Target, the 8-oxo-dGTP diphosphatase of Actinomycetes: MEIEVVGAVIVRDGLVLCAQRGPGGEDGGRWEFPGGKVEPGESPRSALAREIQEELGCGVEVGAAVTTTRHQAARVIVLTTYWCRLTSGAPLPEEHAAIRWLPADQLDELDWAPADLPAVALVAAQAARISAGMRPLGEIS

Starting binder, a nanobody: QVQLQESGGGLVQAGGSLRLSCAVSGITIIDFWMYWYRQAPGKQRELVAIISPRGRPHYADSAKGRFTISRDNTKNTVYLQMDNLKPEDTAVYYCNALNADGRYWGQGTQVTVSS

This is the structural model for those sequences.
Amino acid sequence: MEIEVVGAVIVRDGLVLCAQRGPGGEDGGRWEFPGGKVEPGESPRSALAREIQEELGCGVEVGAAVTTTRHQAARVIVLTTYWCRLTSGAPLPEEHAAIRWLPADQLDELDWAPADLPAVALVAAQAARISAGMRPLGEIS
Amino acid sequence: QVQLQESGGGLVQAGGSLRLSCAVSGITIIDFWMYWYRQAPGKQRELVAIISPRGRPHYADSAKGRFTISRDNTKNTVYLQMDNLKPEDTAVYYCNALNADGRYWGQGTQVTVSS
């Protein structure tokens, strides 16, 4: 049985929000796009907005999907990442060890959780558009 | 026309090593993210390794400590050095290139690790 997970690529002022997992647990201390599990009866986009409010204390507008990837862990994780922008508040690391805003062409400097790596590469490929404030292209299949 | 040509696959005994190459023509890889994926029969394609345009590698957990991705921009080529191979590494290995303009796939090279 697969676990459906969502993650937010939050862009502000040409920068991408990166969140560091706490030191314990699986992939502790590694970086991720913040998000969480989709609950029964919940749409992926609603789940993402809820998780961002809970974890970071801010509101986001959820845009187009960046990519959907499958990652083999104890169970198969189906991760869909979405382009997002802040609509209210500023992110605070309530549940993360740290947050950082980085230019997209510097994302490779962080030690990412393996499940996030395909999305990281796609976001980084859009670095010029993100830095210029242009709308990202999304996934090219 | 862009082409990615994998080579270096084959049959190897468990514990052995192989070096895969991905020779690229039609584009210059200098600004591309370069990937190795693999797909075993009946399984989903899975990420093995990524190397950024700056040359920073990232690995799936299954590859860490055993595989090394590298790039040589002057030869327009990406490599995957695979050491201490195990039967579960048996798969078709695919090279992939990505930048802002598109994504390109190779045809794959078969790696078979016998016990």

The structures and binding effects described here all come from computation, not experiment. Residues are numbered sequentially along each chain, not by an antibody scheme.

The site is largely helical, with a nonpolar stretch beside an acidic pair, D108 and E109. The binder's W33, Y35, L47, I50, H58 and L98 cover the nonpolar part, including target L117, P118, A121 and L122. Its CDR2 loop meets the acidic pair through S52, R54 and R56, while framework D61 forms a salt bridge with target R30.

## Variant 1: H58F

True or false: compared with the starting design, H58F changes predicted binding very little.

Result: False; predicted binding improves.

In CDR2, H58 rests against target L117. F58 keeps that contact and also reaches target D108, although binder R56 stops leaning on target E109. The less polar ring may suit the leucine better here. This becomes the best design so far.

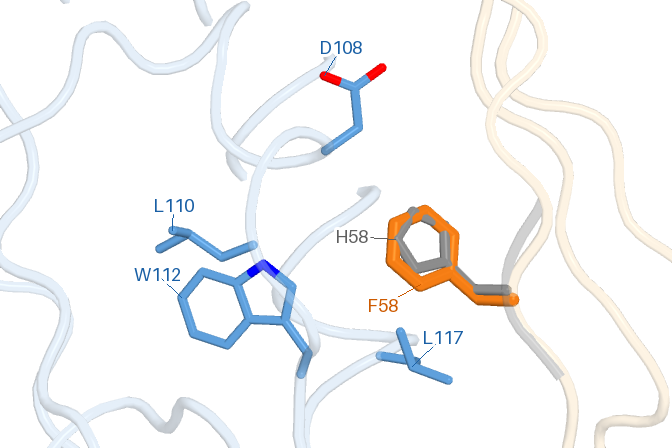
H58F beside target D108, L110, W112 and L117, with the old side chain gray, the new one orange and target residues blue. Here and below, any dashes link polar atoms that lie close in one sampled model; only those that persist from model to model count as bonds in the text.

## Variant 2: A100W

Does A100W improve complementarity with the target?

Result: No, predicted binding worsens sharply.

A100, in CDR3, makes a backbone-to-backbone hydrogen bond with target A125. With tryptophan there, the binder cannot be placed reliably, so no new contacts explain the loss. The bulky ring may be hard to accommodate in this version of the binder. The edit is dropped.

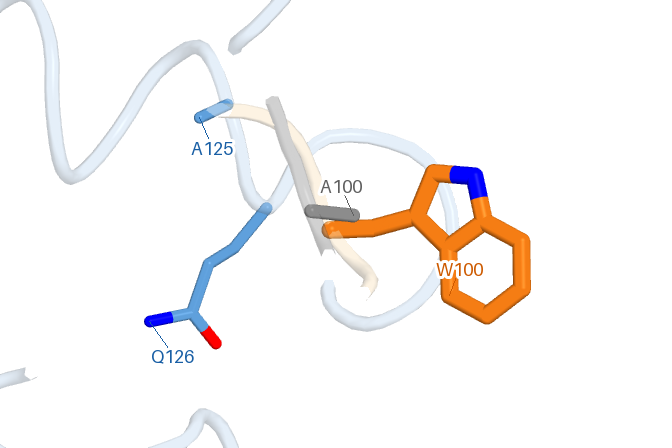
A100W with target A125 and Q126.

## Variant 3: Y35F, I50T, R56K, A100W

Pick the word for predicted binding after Y35F, I50T, R56K and A100W together: stronger or weaker?

Result: Stronger, by a wide margin.

In CDR1, Y35 touches only target A121, whereas F35, lacking the hydroxyl, also meets L117 and P118. The smaller T50 keeps isoleucine's contact with target L117. K56 stays against target D108, trading arginine's hydrogen bond to that backbone for a salt bridge with E109. W100 gives up the bond to target A125 and reaches L137.

Binder W33 and L98 gain target V120 and P118 respectively, while some framework contacts lapse. The fit apparently shifts enough to admit the tryptophan that fared badly alone, but no single edit can take the credit. All four are carried forward.

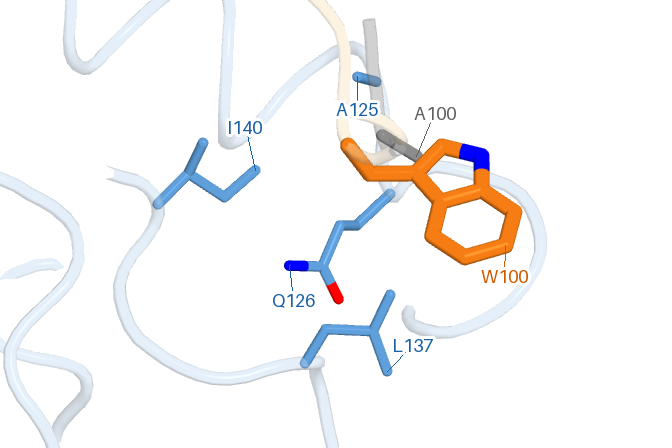
A100W with target A125, Q126, L137 and I140, the old binder laid onto the new pose.

## Variant 4: S52R, N99L

Can you say whether, after S52R and N99L, the binder is predicted to attach better?

Result: No, it is predicted to attach far less well.

S52, in CDR2, hydrogen-bonds to target D108, while N99, in CDR3, only grazes target L122 and I140. The variant has no trustworthy placement. Arginine's charge suits an acidic patch, but it may be too long for serine's space; N99L could also contribute. Neither is kept.

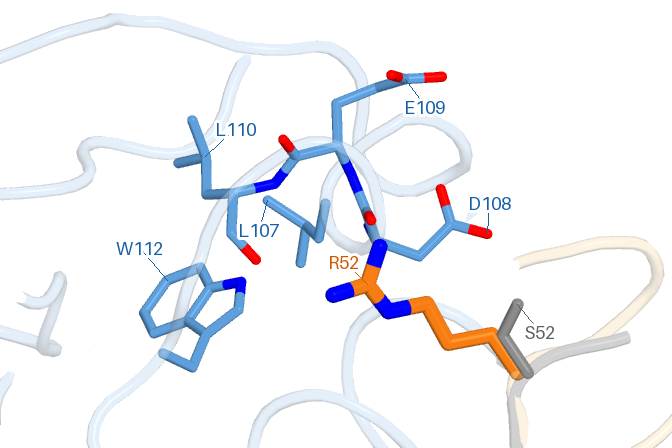
S52R with target L107, D108, E109, L110 and W112, the variant laid onto the earlier design's pose.

## Variant 5: F58G

If the best design so far acquires F58G, which way does predicted binding move?

Result: Downward, most likely.

F58 lies against target D108 and L117, but glycine holds no lasting contact, and binder L98 also loses target P118. Removing the side chain probably leaves this nonpolar surface poorly covered. F58 stays.

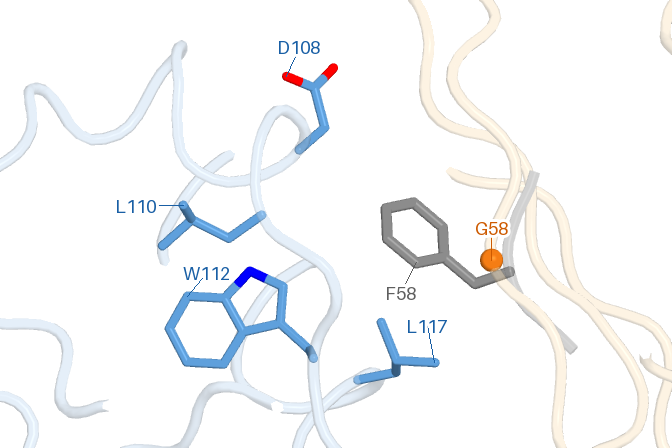
F58G with target D108, L110, W112 and L117.

## Variant 6: P53A, N99S

True or false: P53A with N99S changes predicted binding very little.

Result: False; predicted binding improves.

Position 53, in CDR2, makes no stable target contact with either residue, and S99 brushes target L122 and I140 just as asparagine does. Binder L47 even loses target L117. The contacts do not explain the gain, and the two edits' effects cannot be separated. Both join the best design so far.

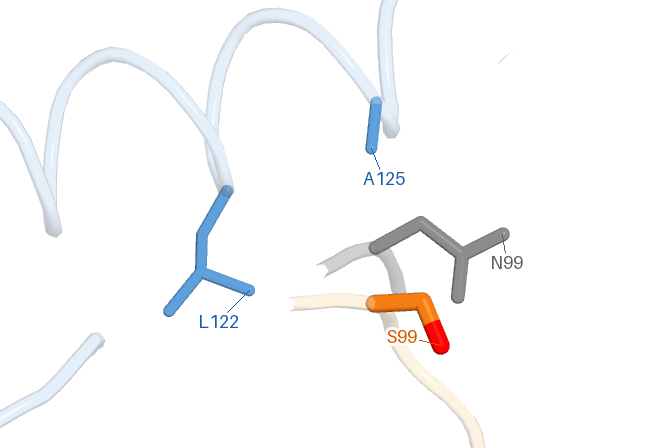
N99S with target L122 and A125.

## Variant 7: K56Y, F58L, Y59N, S99P

Do K56Y, F58L, Y59N and S99P together improve complementarity?

Result: No, predicted binding worsens greatly.

Y56 still touches target D108 but, being uncharged, loses the salt bridge to E109. L58 only skims the surface that phenylalanine covers. Positions 59 and 99 remain marginal, yet neighboring W100, which in the best design so far lies against target W83 and L122 and hydrogen-bonds to the L122 backbone, loses those contacts. Proline may distort CDR3, though any of these edits could matter. None is kept.

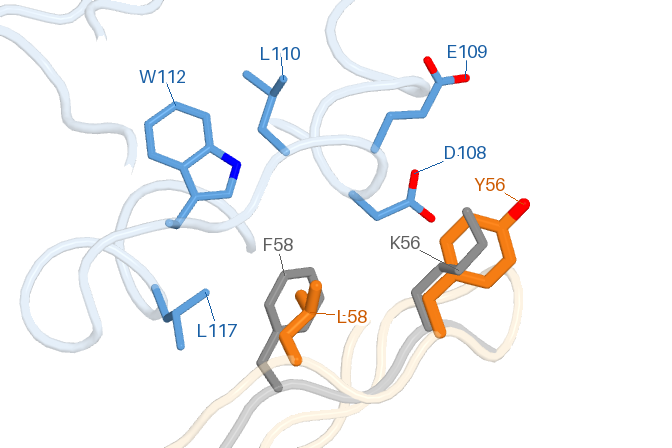
F58L and K56Y with target D108, E109, L110, W112 and L117.

## Variant 8: S52I, L98F

With S52I and L98F, is predicted binding stronger or weaker?

Result: Much weaker.

Isoleucine cannot make serine's hydrogen bond to target D108. Phenylalanine adds bulk in CDR3, where L98 already fits against target P118 and L122. Either might disrupt the interface, but the model finds no dependable arrangement to inspect. Both are discarded.

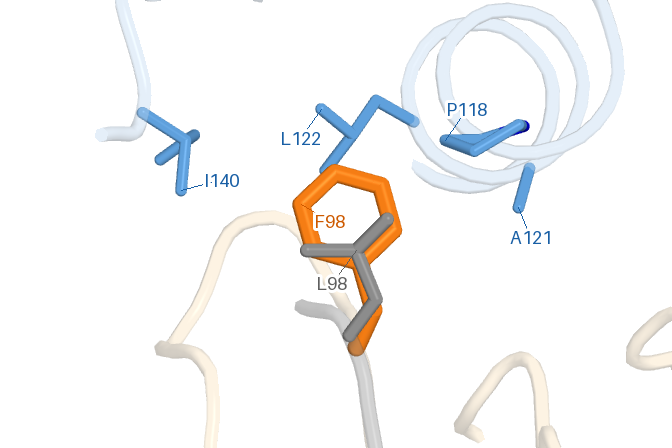
L98F with target P118, A121, L122 and I140, the variant laid onto the earlier design's pose.

## Variant 9: F58H

Is the binder expected to attach better after F58H?

Result: No, the prediction is about as before.

H58 keeps phenylalanine's contacts with target D108 and L117 and adds hydrogen bonds to the backbones of D108 and L110. Meanwhile, binder W100 loses its bond to target L122, perhaps offsetting them. Phenylalanine's advantage in variant 1 thus seems to depend on the surrounding residues. F58 remains.

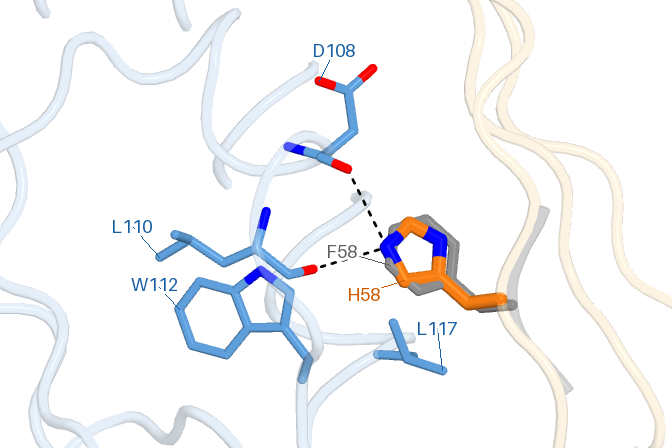
F58H with target D108, L110, W112 and L117.

## Variant 10: F58W

Suppose the best design so far takes on F58W: where does predicted binding go?

Result: Probably nowhere; it stays flat.

The larger ring leaves target D108, keeps L117 and reaches R30 and P114, with hydrogen bonds to D111 and the W112 backbone. Such bonds replace ones to water, which may be why they bring no clear gain. The edit is not adopted.

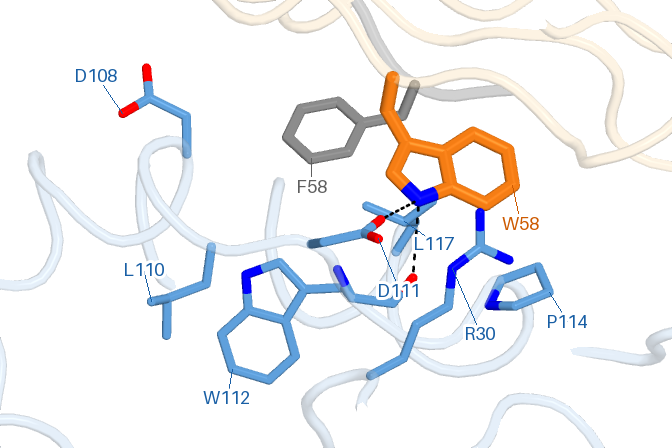
F58W with target R30, D108, L110, D111, W112, P114 and L117.

## Variant 11: Y59K

True or false: Y59K changes predicted binding very little.

Result: True.

Y59, at the end of CDR2, just brushes target P114, and lysine makes no sustained contact. Small adjustments elsewhere, including a hydrogen bond from binder K56 to the target D108 backbone, have little net effect. The position appears peripheral, and Y59 stays.

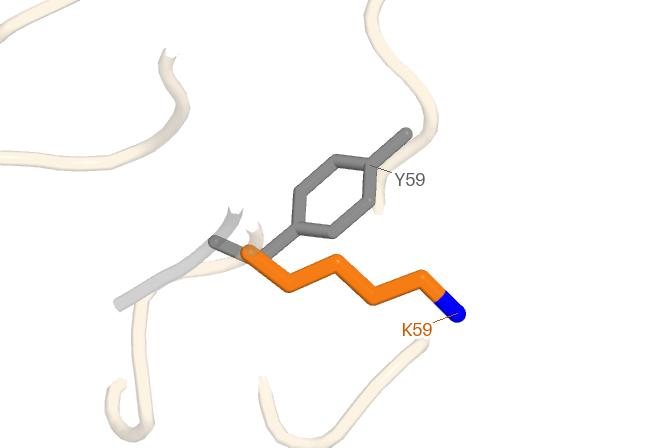
Y59K, with no target residue close enough to draw.

## Variant 12: F35M, T50I, Y59P, S99I

Does combining F35M, T50I, Y59P and S99I improve complementarity?

Result: No, predicted binding worsens.

Flexible M35 only grazes target A121, giving up the ring's hold on L117 and P118. I50 still meets target L117, P59 has no steady contact, and I99 lightly touches target A125. Binder D61 loses its salt bridge to target R30, and W100 loses W83 and its bond to L122. Thinner nonpolar packing is a plausible cause, but the blame cannot be divided. The set is dropped.

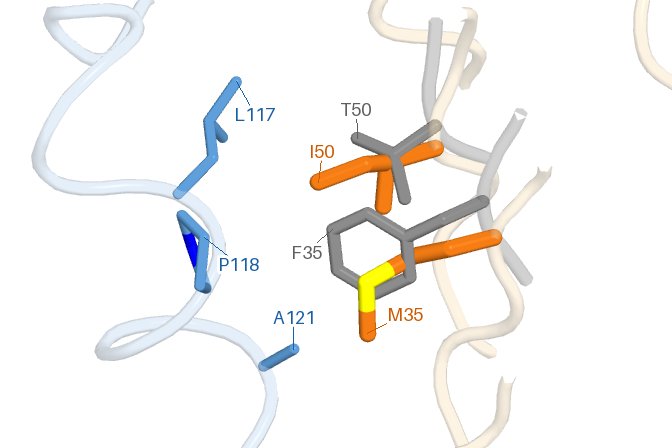
F35M and T50I with target L117, P118 and A121.

## Variant 13: W33M, R54H, W100I, R103H

Choose the word for predicted binding with W33M, R54H, W100I and R103H: stronger or weaker?

Result: Far weaker.

In CDR1, W33 spans target D108, V120, A121 and A124; methionine retains only A121. W100 covers target W83, L122, Q126, L137, G138 and I140; isoleucine retains only Q126 and L137. H54 hydrogen-bonds to target D108 but loses arginine's salt bridges to the acidic pair. Position 103 goes from faint contact to none that lasts. Losing broad rings and charge pairing together probably accounts for the drop. Nothing is carried forward.

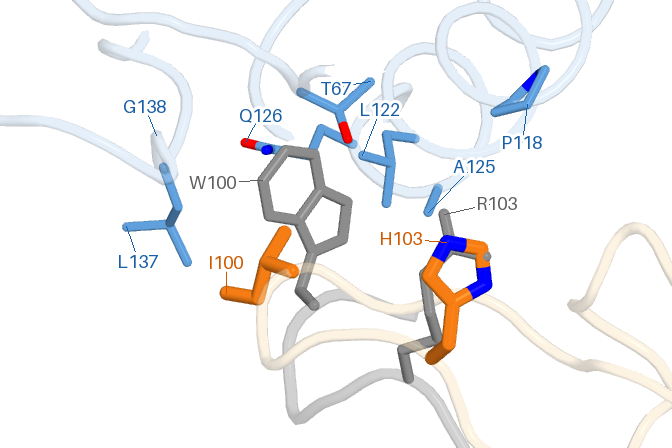
W100I and R103H with target T67, P118, L122, A125, Q126, L137 and G138.

## Variant 14: T50I

Would you expect the binder to attach better after T50I alone?

Result: No, it is predicted to attach less well.

Both side chains touch target L117, but with isoleucine present, binder F35 no longer does. The smaller threonine seems to leave room for that ring, which fits variants 3 and 12 too. T50 stays.

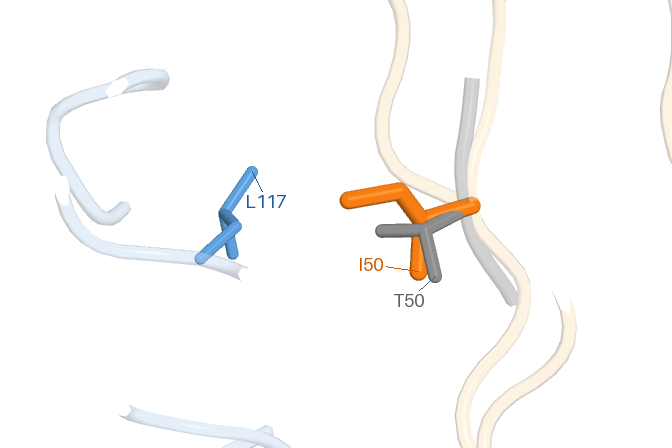
T50I with target L117.

## Variant 15: F58I

If the best design so far gains F58I, which way does predicted binding move?

Result: Probably nowhere; it holds level.

I58 keeps target L117 but loses D108. Nearby, binder K64 gains a salt bridge to target D111 and the Y59 backbone bonds to target R30, possibly compensating. A ring appears dispensable here, though the edit is not adopted.

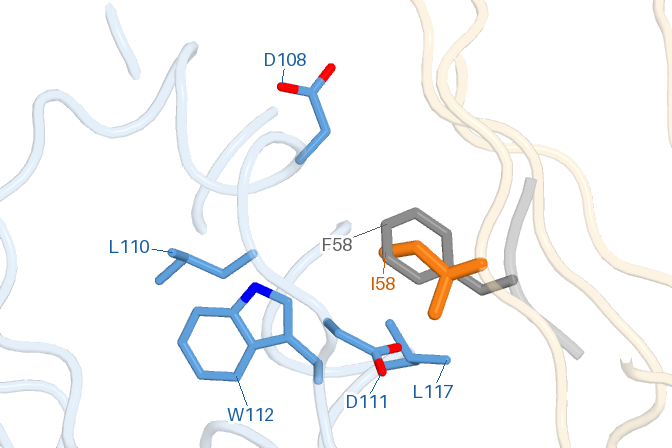
F58I with target D108, L110, D111, W112 and L117.

## What the target wants

The best design overall is variant 6, carrying Y35F, I50T, P53A, R56K, H58F, N99S and A100W. Its interface is modelled with confidence, and its predicted binding is far better than the starting design's.

Final sequence: QVQLQESGGGLVQAGGSLRLSCAVSGITIIDFWMFWYRQAPGKQRELVATISARGKPFYADSAKGRFTISRDNTKNTVYLQMDNLKPEDTAVYYCNALSWDGRYWGQGTQVTVSS

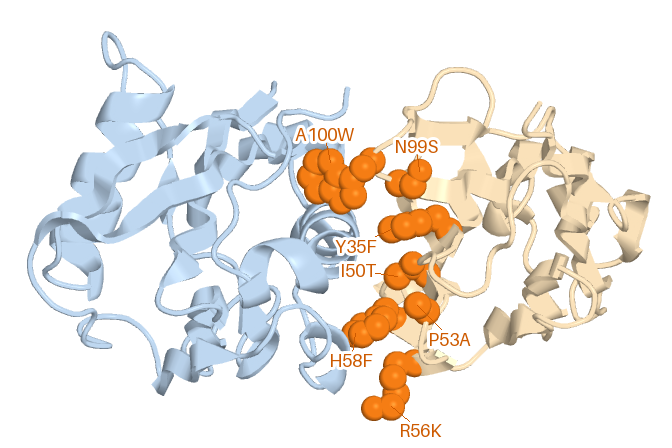
The final complex, with the target pale blue, the binder pale orange and side chains that differ from the start as orange spheres.

The predictions favor broad nonpolar coverage of the target's helical surface from L117 to A124, supplied by binder W33, F35 and L98, with a small T50 leaving room for F35. Binder position 58 needs a side chain that sits against target L117: phenylalanine, histidine, tryptophan and isoleucine serve about equally in the final setting. W100 extends the interface toward target W83 and L137, but is favored only alongside the other edits of variant 3.

At target D108 and E109, the predictions favor a small hydrogen-bonding S52 with positively charged R54 and K56, although that evidence comes from combined edits.

They argue against glycine at binder position 58 and isoleucine at 50. Less certainly, since these edits never come alone, they also discourage bulk at 52 or 98, loss of charge at 54 or 56, and replacing the rings at 33, 35 and 100.